Designing a minibinder against a CopG ribbon-helix-helix protein

Target sequence: MVSEKRLSKLQVLITETELATIDDWRFANRADSRSSAVRELIALGLKLAESSPEQADQVLTSLRKLSS

Starting binder sequence: SKPEVKKHAKLIAGRMLLTAISVGGYLLDVDESTDSKRTKRLAKKLTNKVKSKLINGLNYIADNNLSIDELDKLGRDFKKEIDSDVDKFKAQI

Predicted structure:
């Protein structure tokens, strides 16, 4: 074992639309795999939410309106 | 709204969200990696503009019954405006 290991698994059911969006992002950003694209998006989302918590709340509110 | 239109709205919103996340991340990285006070100011200004455009676009989709064609145009216009703003930013720094 030479590098940091990924020892945790996160299982999430996603829609076809969500997967299509992730795949589009993956290829536009040249991510090696769906897993790496998801990890990159999580990292970016966490960083942006930490830097701008109020705007992150506004985005979440808007997204939840679309789901209802 | 009809199930197929609602599905398309979520697709367009998702694409807008991921575009904004990518650009926001890039701008935050630029702000953190430069000593230029001017570049930091420009990066922060564009970051706020991108976030505002995203929030306004998402609310517009949520608050209106847009057709498939209107959703597609909104998504294209959002990306075009963001890409244009990023190109101008890169030319200024």
């Amino acid at each position: 074992m030479v590098s940091e290991k990924r020892l945790s698994k996160l299982q999430v059911l996603i829609t076809e639309t969500e997967l299509a969006t992730i795949d589009d992002w993956r290829f536009a950003n040249r991510a090696d795999s769906r897993s790496s694209a998801v990890r990159e998006l999580i990292a970016l989302g966490l960083k942006l939410a930490e830097s701008s918590p109020e705007q992150a709340d506004q985005v979440l509110t808007s997204l939840r309106k679309l789901s209802s | 709204s009809k199930p197929e239109v609602k599905k398309h709205a979520k697709l367009i919103a998702g694409r807008m969200l991921l575009t904004a996340i990518s650009v926001g991340g890039y701008l935050l990285d630029v702000d953190e990696s430069t000593d230029s006070k001017r570049t930091k100011r420009l990066a922060k200004k564009l970051t706020n503009k991108v976030k505002s455009k995203l929030i306004n676009g998402l609310n517009y989709i949520a608050d209106n019954n847009l057709s498939i064609d209107e959703l597609d145009k909104l998504g294209r216009d959002f990306k075009k405006e963001i890409d244009s703003d990023v190109d101008k930013f890169k030319a200024q720094i």

The target is a ribbon-helix-helix protein of the CopG family from Alphaproteobacteria, possibly a single domain of it. The site is mostly helical. It includes a hydrophobic stretch formed by target Trp25, Leu41, Leu44, Leu48, Val59, Leu63 and Leu66, bordered by polar residues such as Lys47, Gln55, Ser62 and Lys65. The 93-residue binder meets this surface with its first two helices.

Binding was never measured, and every structure and effect described here is a computer prediction. All mutations are in the binder, and each variant is built from and compared with the best design so far.

1. Lys51→Asp scores above the starting design. In helix 2, the lysine lies against target Ser52 and Gln55, while the shorter aspartate reaches only Gln55. Binder Lys6 also loses its hydrogen bond to the backbone of target Ser68. These contacts do not explain the gain, although the reversal of charge may contribute. Asp51 is carried forward.

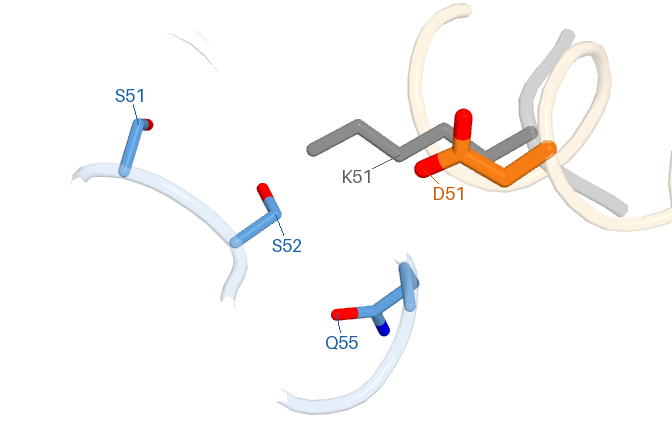
Lys51→Asp beside target Ser51, Ser52 and Gln55, with the old side chain in gray, the new one in orange and target residues in blue. Dashes in these pictures mark polar contacts in a single prediction; a bond that most other predictions lack is treated as absent in the text.

2. With Leu28→Ala + Glu32→Gln, predicted affinity decreases sharply. In helix 1, Leu28 rests on target Lys47 and Ser51, and Glu32 forms a salt bridge with that same lysine. Alanine no longer reaches Ser51, and the neutral glutamine only grazes Lys47. Packing and charge pairing are reduced together, so their costs cannot be separated. Both mutations are dropped.

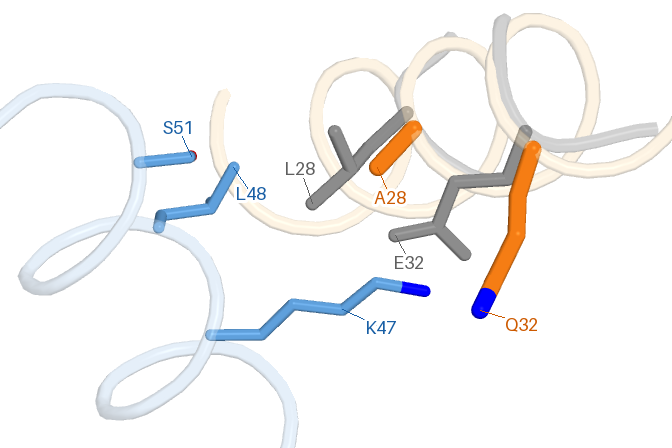
Leu28→Ala + Glu32→Gln with target Lys47, Leu48 and Ser51.

3. Leu11→Ala + Ser22→Thr increases predicted affinity. Position 11 goes from packing against target Thr17 to lightly brushing Thr17 and Thr21. Threonine keeps the serine's hydrogen bond to target Trp25 and adds a methyl group, which may suit the hydrophobic surroundings. Elsewhere, binder Lys6 regains its hydrogen bond and binder Lys7 loses a salt bridge with target Glu16. Neither mutation can be credited alone, and both are kept.

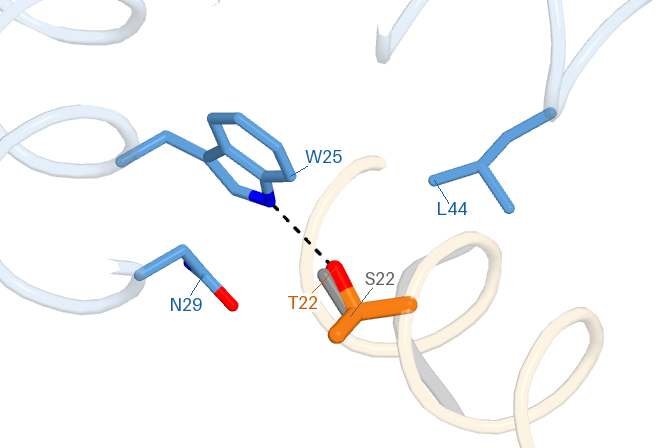
Ser22→Thr with target Trp25, Asn29 and Leu44.

4. Lys7→Tyr + Leu28→Trp scores far below the best design so far. Both residues at position 7 make only glancing contact with target Thr17. Tryptophan still lies on target Lys47 and Ser51, but the Glu32 salt bridge disappears, as does the packing of binder Leu17 against target Leu63. The large ring may disturb how helix 1 sits, though the tyrosine could share the blame.

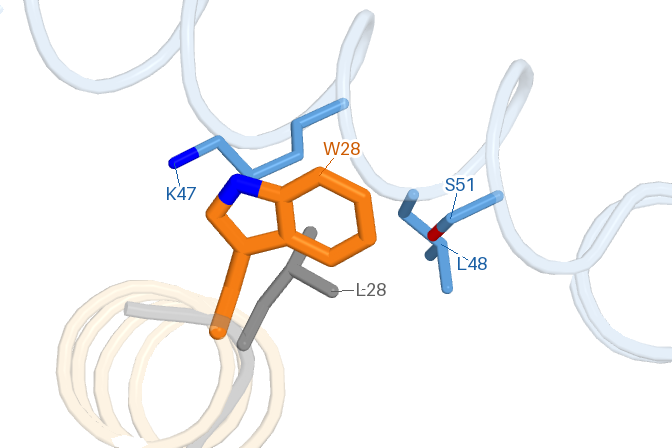
Leu28→Trp with target Lys47, Leu48 and Ser51.

5. Lys10→Arg leaves predicted affinity about the same. The lysine hardly meets target Leu66 and Ser67, whereas arginine packs against Leu66 and hydrogen-bonds to its backbone. An extra bond near the target's chain end may be worth little because water competes for it. Lys10 stays.

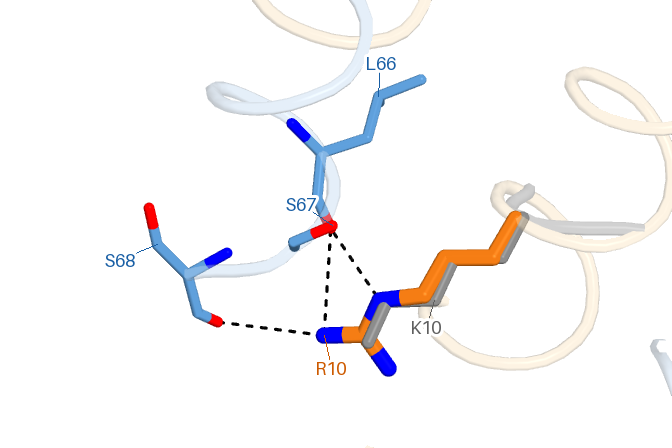
Lys10→Arg with target Leu66, Ser67 and Ser68.

6. The Lys6→Val variant scores level with the best design so far. Valine cannot make the lysine's hydrogen bond to the backbone of target Ser68 and has no lasting contact of its own. That bond, at the target's very last residue, appears dispensable. The mutation is not adopted.

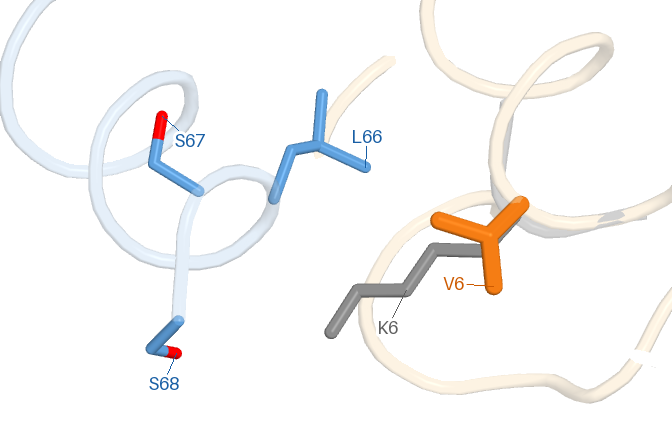
Lys6→Val near target Leu66, Ser67 and Ser68.

7. For Ile21→Ala, predicted affinity is essentially unchanged. The isoleucine in helix 1 packs against target Leu44 and Leu48, while alanine keeps only Leu44. Trimming a hydrophobic contact often carries a cost, but here a methyl group seems sufficient, perhaps helped by alanine's preference for helices. The design retains Ile21 at this step.

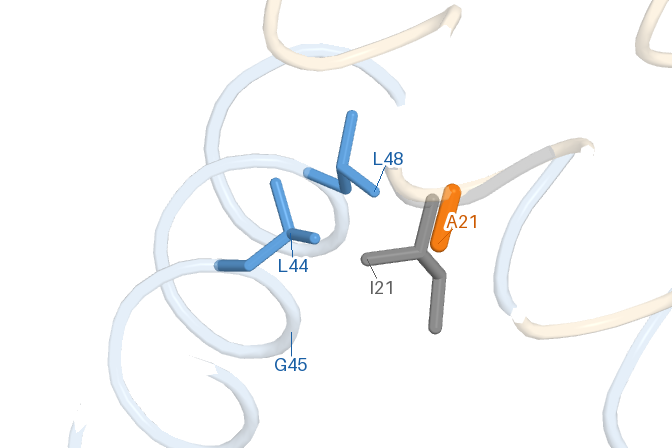
Ile21→Ala with target Leu44, Gly45 and Leu48.

8. Asn48→Trp makes no appreciable difference to predicted affinity. This helix 2 asparagine has no persistent contact with the target, and even tryptophan only skims target Gln55. The ring probably finds too little surface to bury, and Asn48 remains.

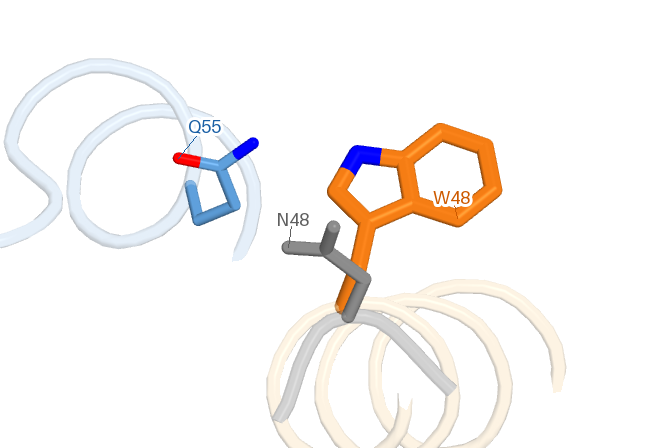
Asn48→Trp near target Gln55.

9. Ile21→Ala + Gly24→Leu + Asp51→Tyr + Lys79→Glu scores above the best design so far. Ala21 again gives up target Leu48, but Leu24 now packs against it, where glycine offered almost nothing. Tyr51 extends the aspartate's contact with target Gln55 to Ser52 and Val59, and binder Asn48 gains a hydrogen bond to Gln55. Position 79, in helix 3, has no stable target contact before or after.

Since Ile21→Ala was neutral alone, the added packing at 24 and 51 is a plausible source of the gain, though neither is tested separately. All four mutations are carried forward.

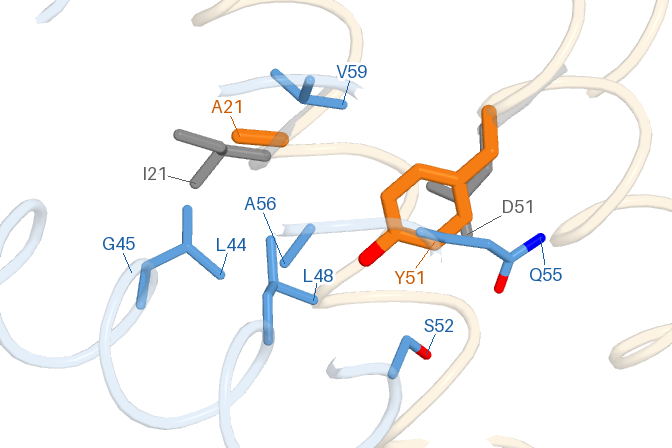
Asp51→Tyr and Ile21→Ala with target Leu44, Leu48, Ser52, Gln55 and Val59.

10. Predicted affinity decreases steeply with Leu28→Pro. Proline touches target Lys47 but loses Ser51, and the Glu32 salt bridge goes too. A new hydrogen bond from the backbone of binder Gly25 to Lys47 does not compensate. Proline is shorter than leucine and lacks the amide hydrogen that a helix uses, so both lost packing and local distortion are likely. Leu28 stays.

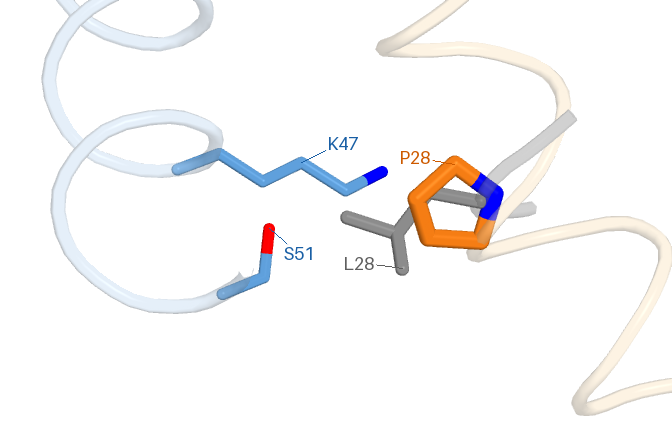
Leu28→Pro with target Lys47 and Ser51.

11. Asn48→Gln scores about the same as the best design so far. Lengthening the side chain by one methylene replaces the hydrogen bond to target Gln55 with a faint contact. Together with variant 8, this suggests that position 48 contributes little. The asparagine is retained.

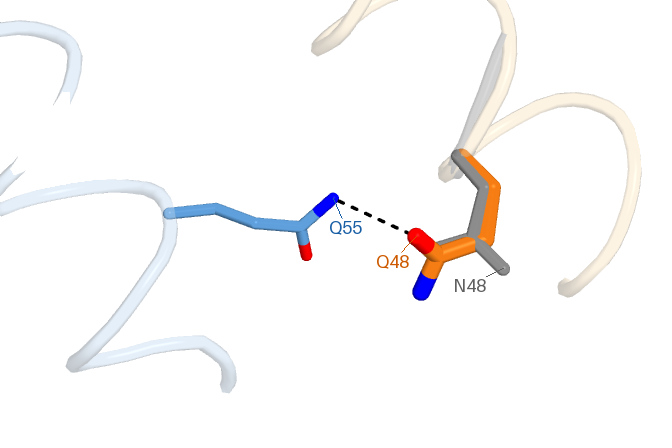
Asn48→Gln beside target Gln55.

12. With Asp29→Gly + Ala62→Glu, predicted affinity holds steady. Glycine removes the Asp29 salt bridge with target Lys47, while Glu62 packs against target Lys65 and Leu66 as alanine does. Binder Asn59 and Asp63 lose their hydrogen bond and salt bridge to Lys65, and binder Leu58 gains contact with Leu66. These polar links seem individually expendable, although gains and losses could be cancelling. Neither mutation is kept.

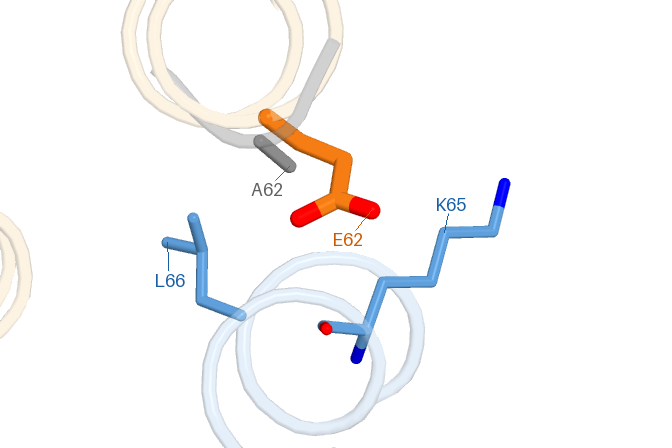
Ala62→Glu with target Lys65 and Leu66.

13. Leu18→Gln + Asp63→Trp brings a large decrease in predicted affinity. Leu18, in helix 1, sits against target Thr21, Trp25 and Leu41. Glutamine hydrogen-bonds to the Thr21 backbone and still packs on Thr21 and Trp25, but loses Leu41. Trp63 trades the salt bridge with target Lys65 for packing, and binder Asn59 loses its bond to that lysine. Variant 12 tolerates losing those same Lys65 bonds, so the likelier cause is a polar amide in a hydrophobic patch. The pair is discarded.

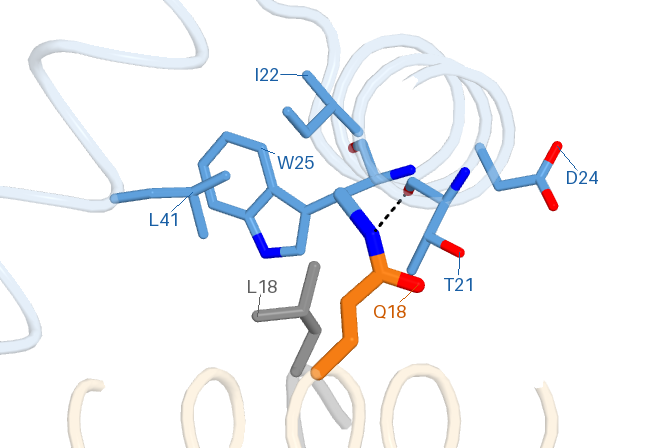
Leu18→Gln with target Thr21, Ile22, Asp24, Trp25 and Leu41.

14. Lys7→Pro + Lys10→Glu scores on a par with the best design so far and is not adopted. Position 7 stays marginal near target Thr17, while Glu10 packs against target Leu66, which the lysine only brushes. Binder Lys6 and Ala13 gain contacts with target Ser67 and Leu66, respectively, and binder Asn59 loses its bond to target Lys65. Accepting both a proline and a charge reversal suggests that the start of helix 1 is permissive.

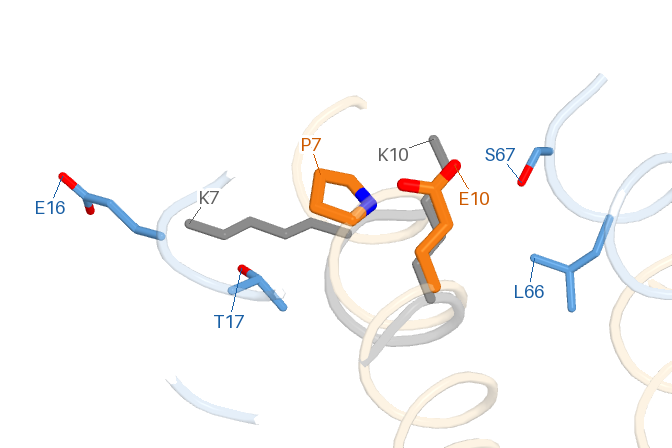
Lys10→Glu and Lys7→Pro with target Glu16, Thr17, Leu66 and Ser67.

15. Ala11→Glu + Leu28→Ile + Leu58→Pro + Asp63→Lys produces little change in predicted affinity. Glu11 packs against target Thr17. Ile28 preserves leucine's contacts with target Lys47 and Ser51, and Pro58, in helix 2, preserves those with target Ser62 and Leu63. Lys63 loses the salt bridge with target Lys65, and binder Glu32, Asn59 and Ala62 also shed contacts.

The Glu32 salt bridge is lost here without a net penalty, so its loss alone probably does not explain variants 2, 4 and 10. Side-chain size at 28 is the more consistent explanation. The tolerance of proline within helix 2 is surprising and deserves caution. None of the four is kept.

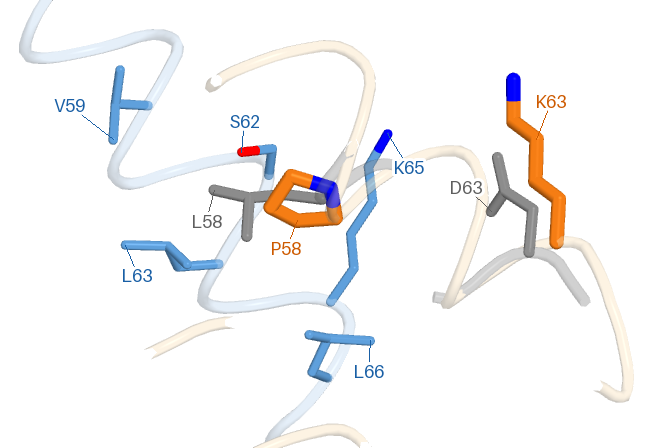
Leu58→Pro and Asp63→Lys with target Val59, Ser62, Leu63, Lys65 and Leu66.

16. The Tyr51→Gln + Leu58→Ala variant scores far below the best design so far. No reliable bound arrangement is predicted, so its contacts cannot be read. The mutations remove the ring that covers target Ser52, Gln55 and Val59 and shorten the side chain lying on Ser62 and Leu63. Thinning the packing at both places may leave helix 2 poorly anchored, but either mutation could dominate.

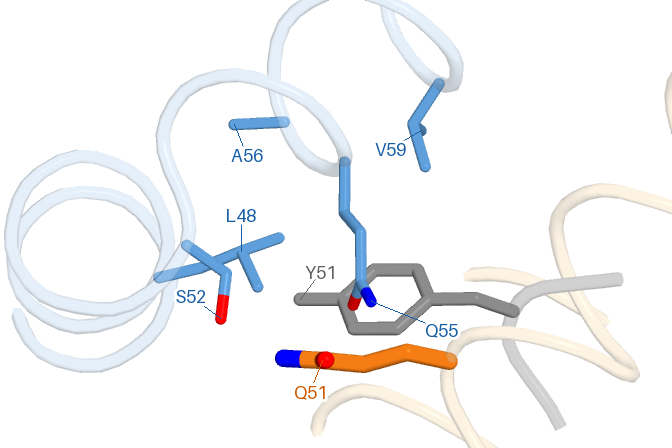
Tyr51→Gln with target Leu48, Ser52, Gln55, Ala56 and Val59.

17. For Ala11→Val + Leu58→Arg, predicted affinity decreases greatly, and the binder's placement is again uncertain. Ala11 has only slight contact with target Thr17 and Thr21, and its position has accepted both leucine and glutamate. Suspicion therefore falls on Arg58, which would put a long, charged side chain against hydrophobic target Leu63. Both mutations are left behind.

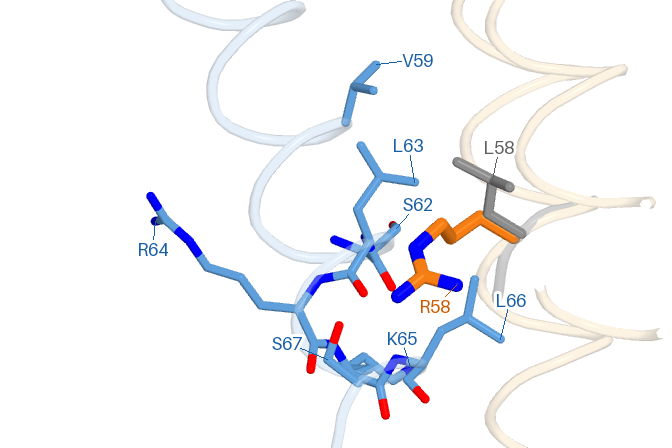
Leu58→Arg laid onto the earlier design's pose, with target Val59, Ser62, Leu63, Arg64, Lys65 and Leu66.

18. Lys6→His + Lys10→Leu + Ala11→Gln + Ala62→Thr scores much the same as the best design so far. His6 remains peripheral, while Leu10 packs against target Leu66 and Ser67, and Gln11 against target Thr17. Thr62 has looser contact with target Lys65 and Leu66 than alanine, and binder Asn59 and Asp63 lose their bonds to Lys65. Rearranging these edge contacts seems to bring no net benefit, and the set is not adopted.

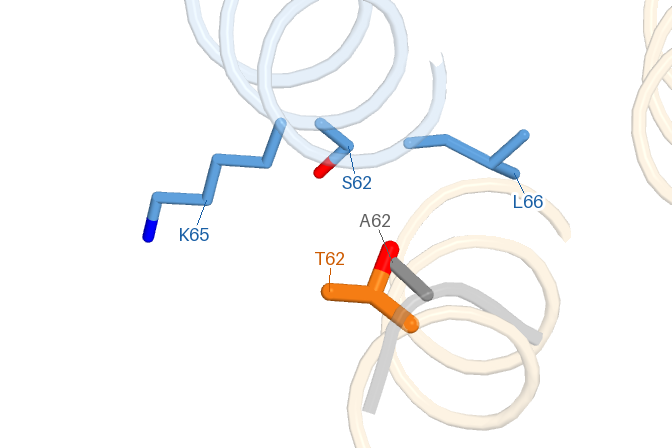
Ala62→Thr with target Ser62, Lys65 and Leu66.

The best design overall is variant 9, which scores far above the start and has a confidently predicted interface. Relative to the start, it carries Leu11→Ala + Ile21→Ala + Ser22→Thr + Gly24→Leu + Lys51→Tyr + Lys79→Glu.

Final binder sequence: SKPEVKKHAKAIAGRMLLTAATVLGYLLDVDESTDSKRTKRLAKKLTNKVYSKLINGLNYIADNNLSIDELDKLGRDFEKEIDSDVDKFKAQI

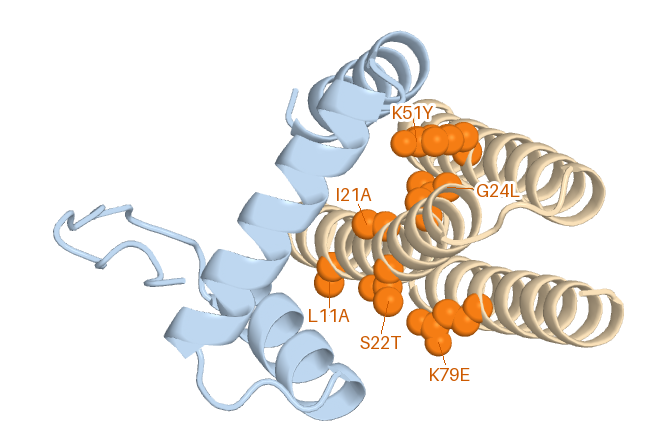
The final complex, with the target in pale blue, the binder in pale orange and side chains that differ from the start as orange spheres.

The predictions favor a binder that covers the target's hydrophobic stretch with well-fitted nonpolar side chains. On helix 1, that means leucine at 18 against target Trp25 and Leu41, and leucine or isoleucine at 28 against target Lys47 and Ser51. The best design also has Thr22 hydrogen-bonded to target Trp25, and a small Ala21 beside Leu24, which covers target Leu48. On helix 2, the predictions favor Tyr51 across target Ser52, Gln55 and Val59, and a nonpolar residue at 58, with leucine the safer choice. Binder Leu17, Leu54, Ile55 and Ile61 complete the modelled packing but were never varied.

Binder positions 6, 7, 10, 48 and 62 accept varied side chains, and individual salt bridges to target Lys47 and Lys65 appear secondary. The predictions argue against proline at 28 and, with less certainty because the mutations came in pairs, against a much smaller or larger residue at 28, a polar one at 18, a charged one at 58, or shrinking 51 and 58 together.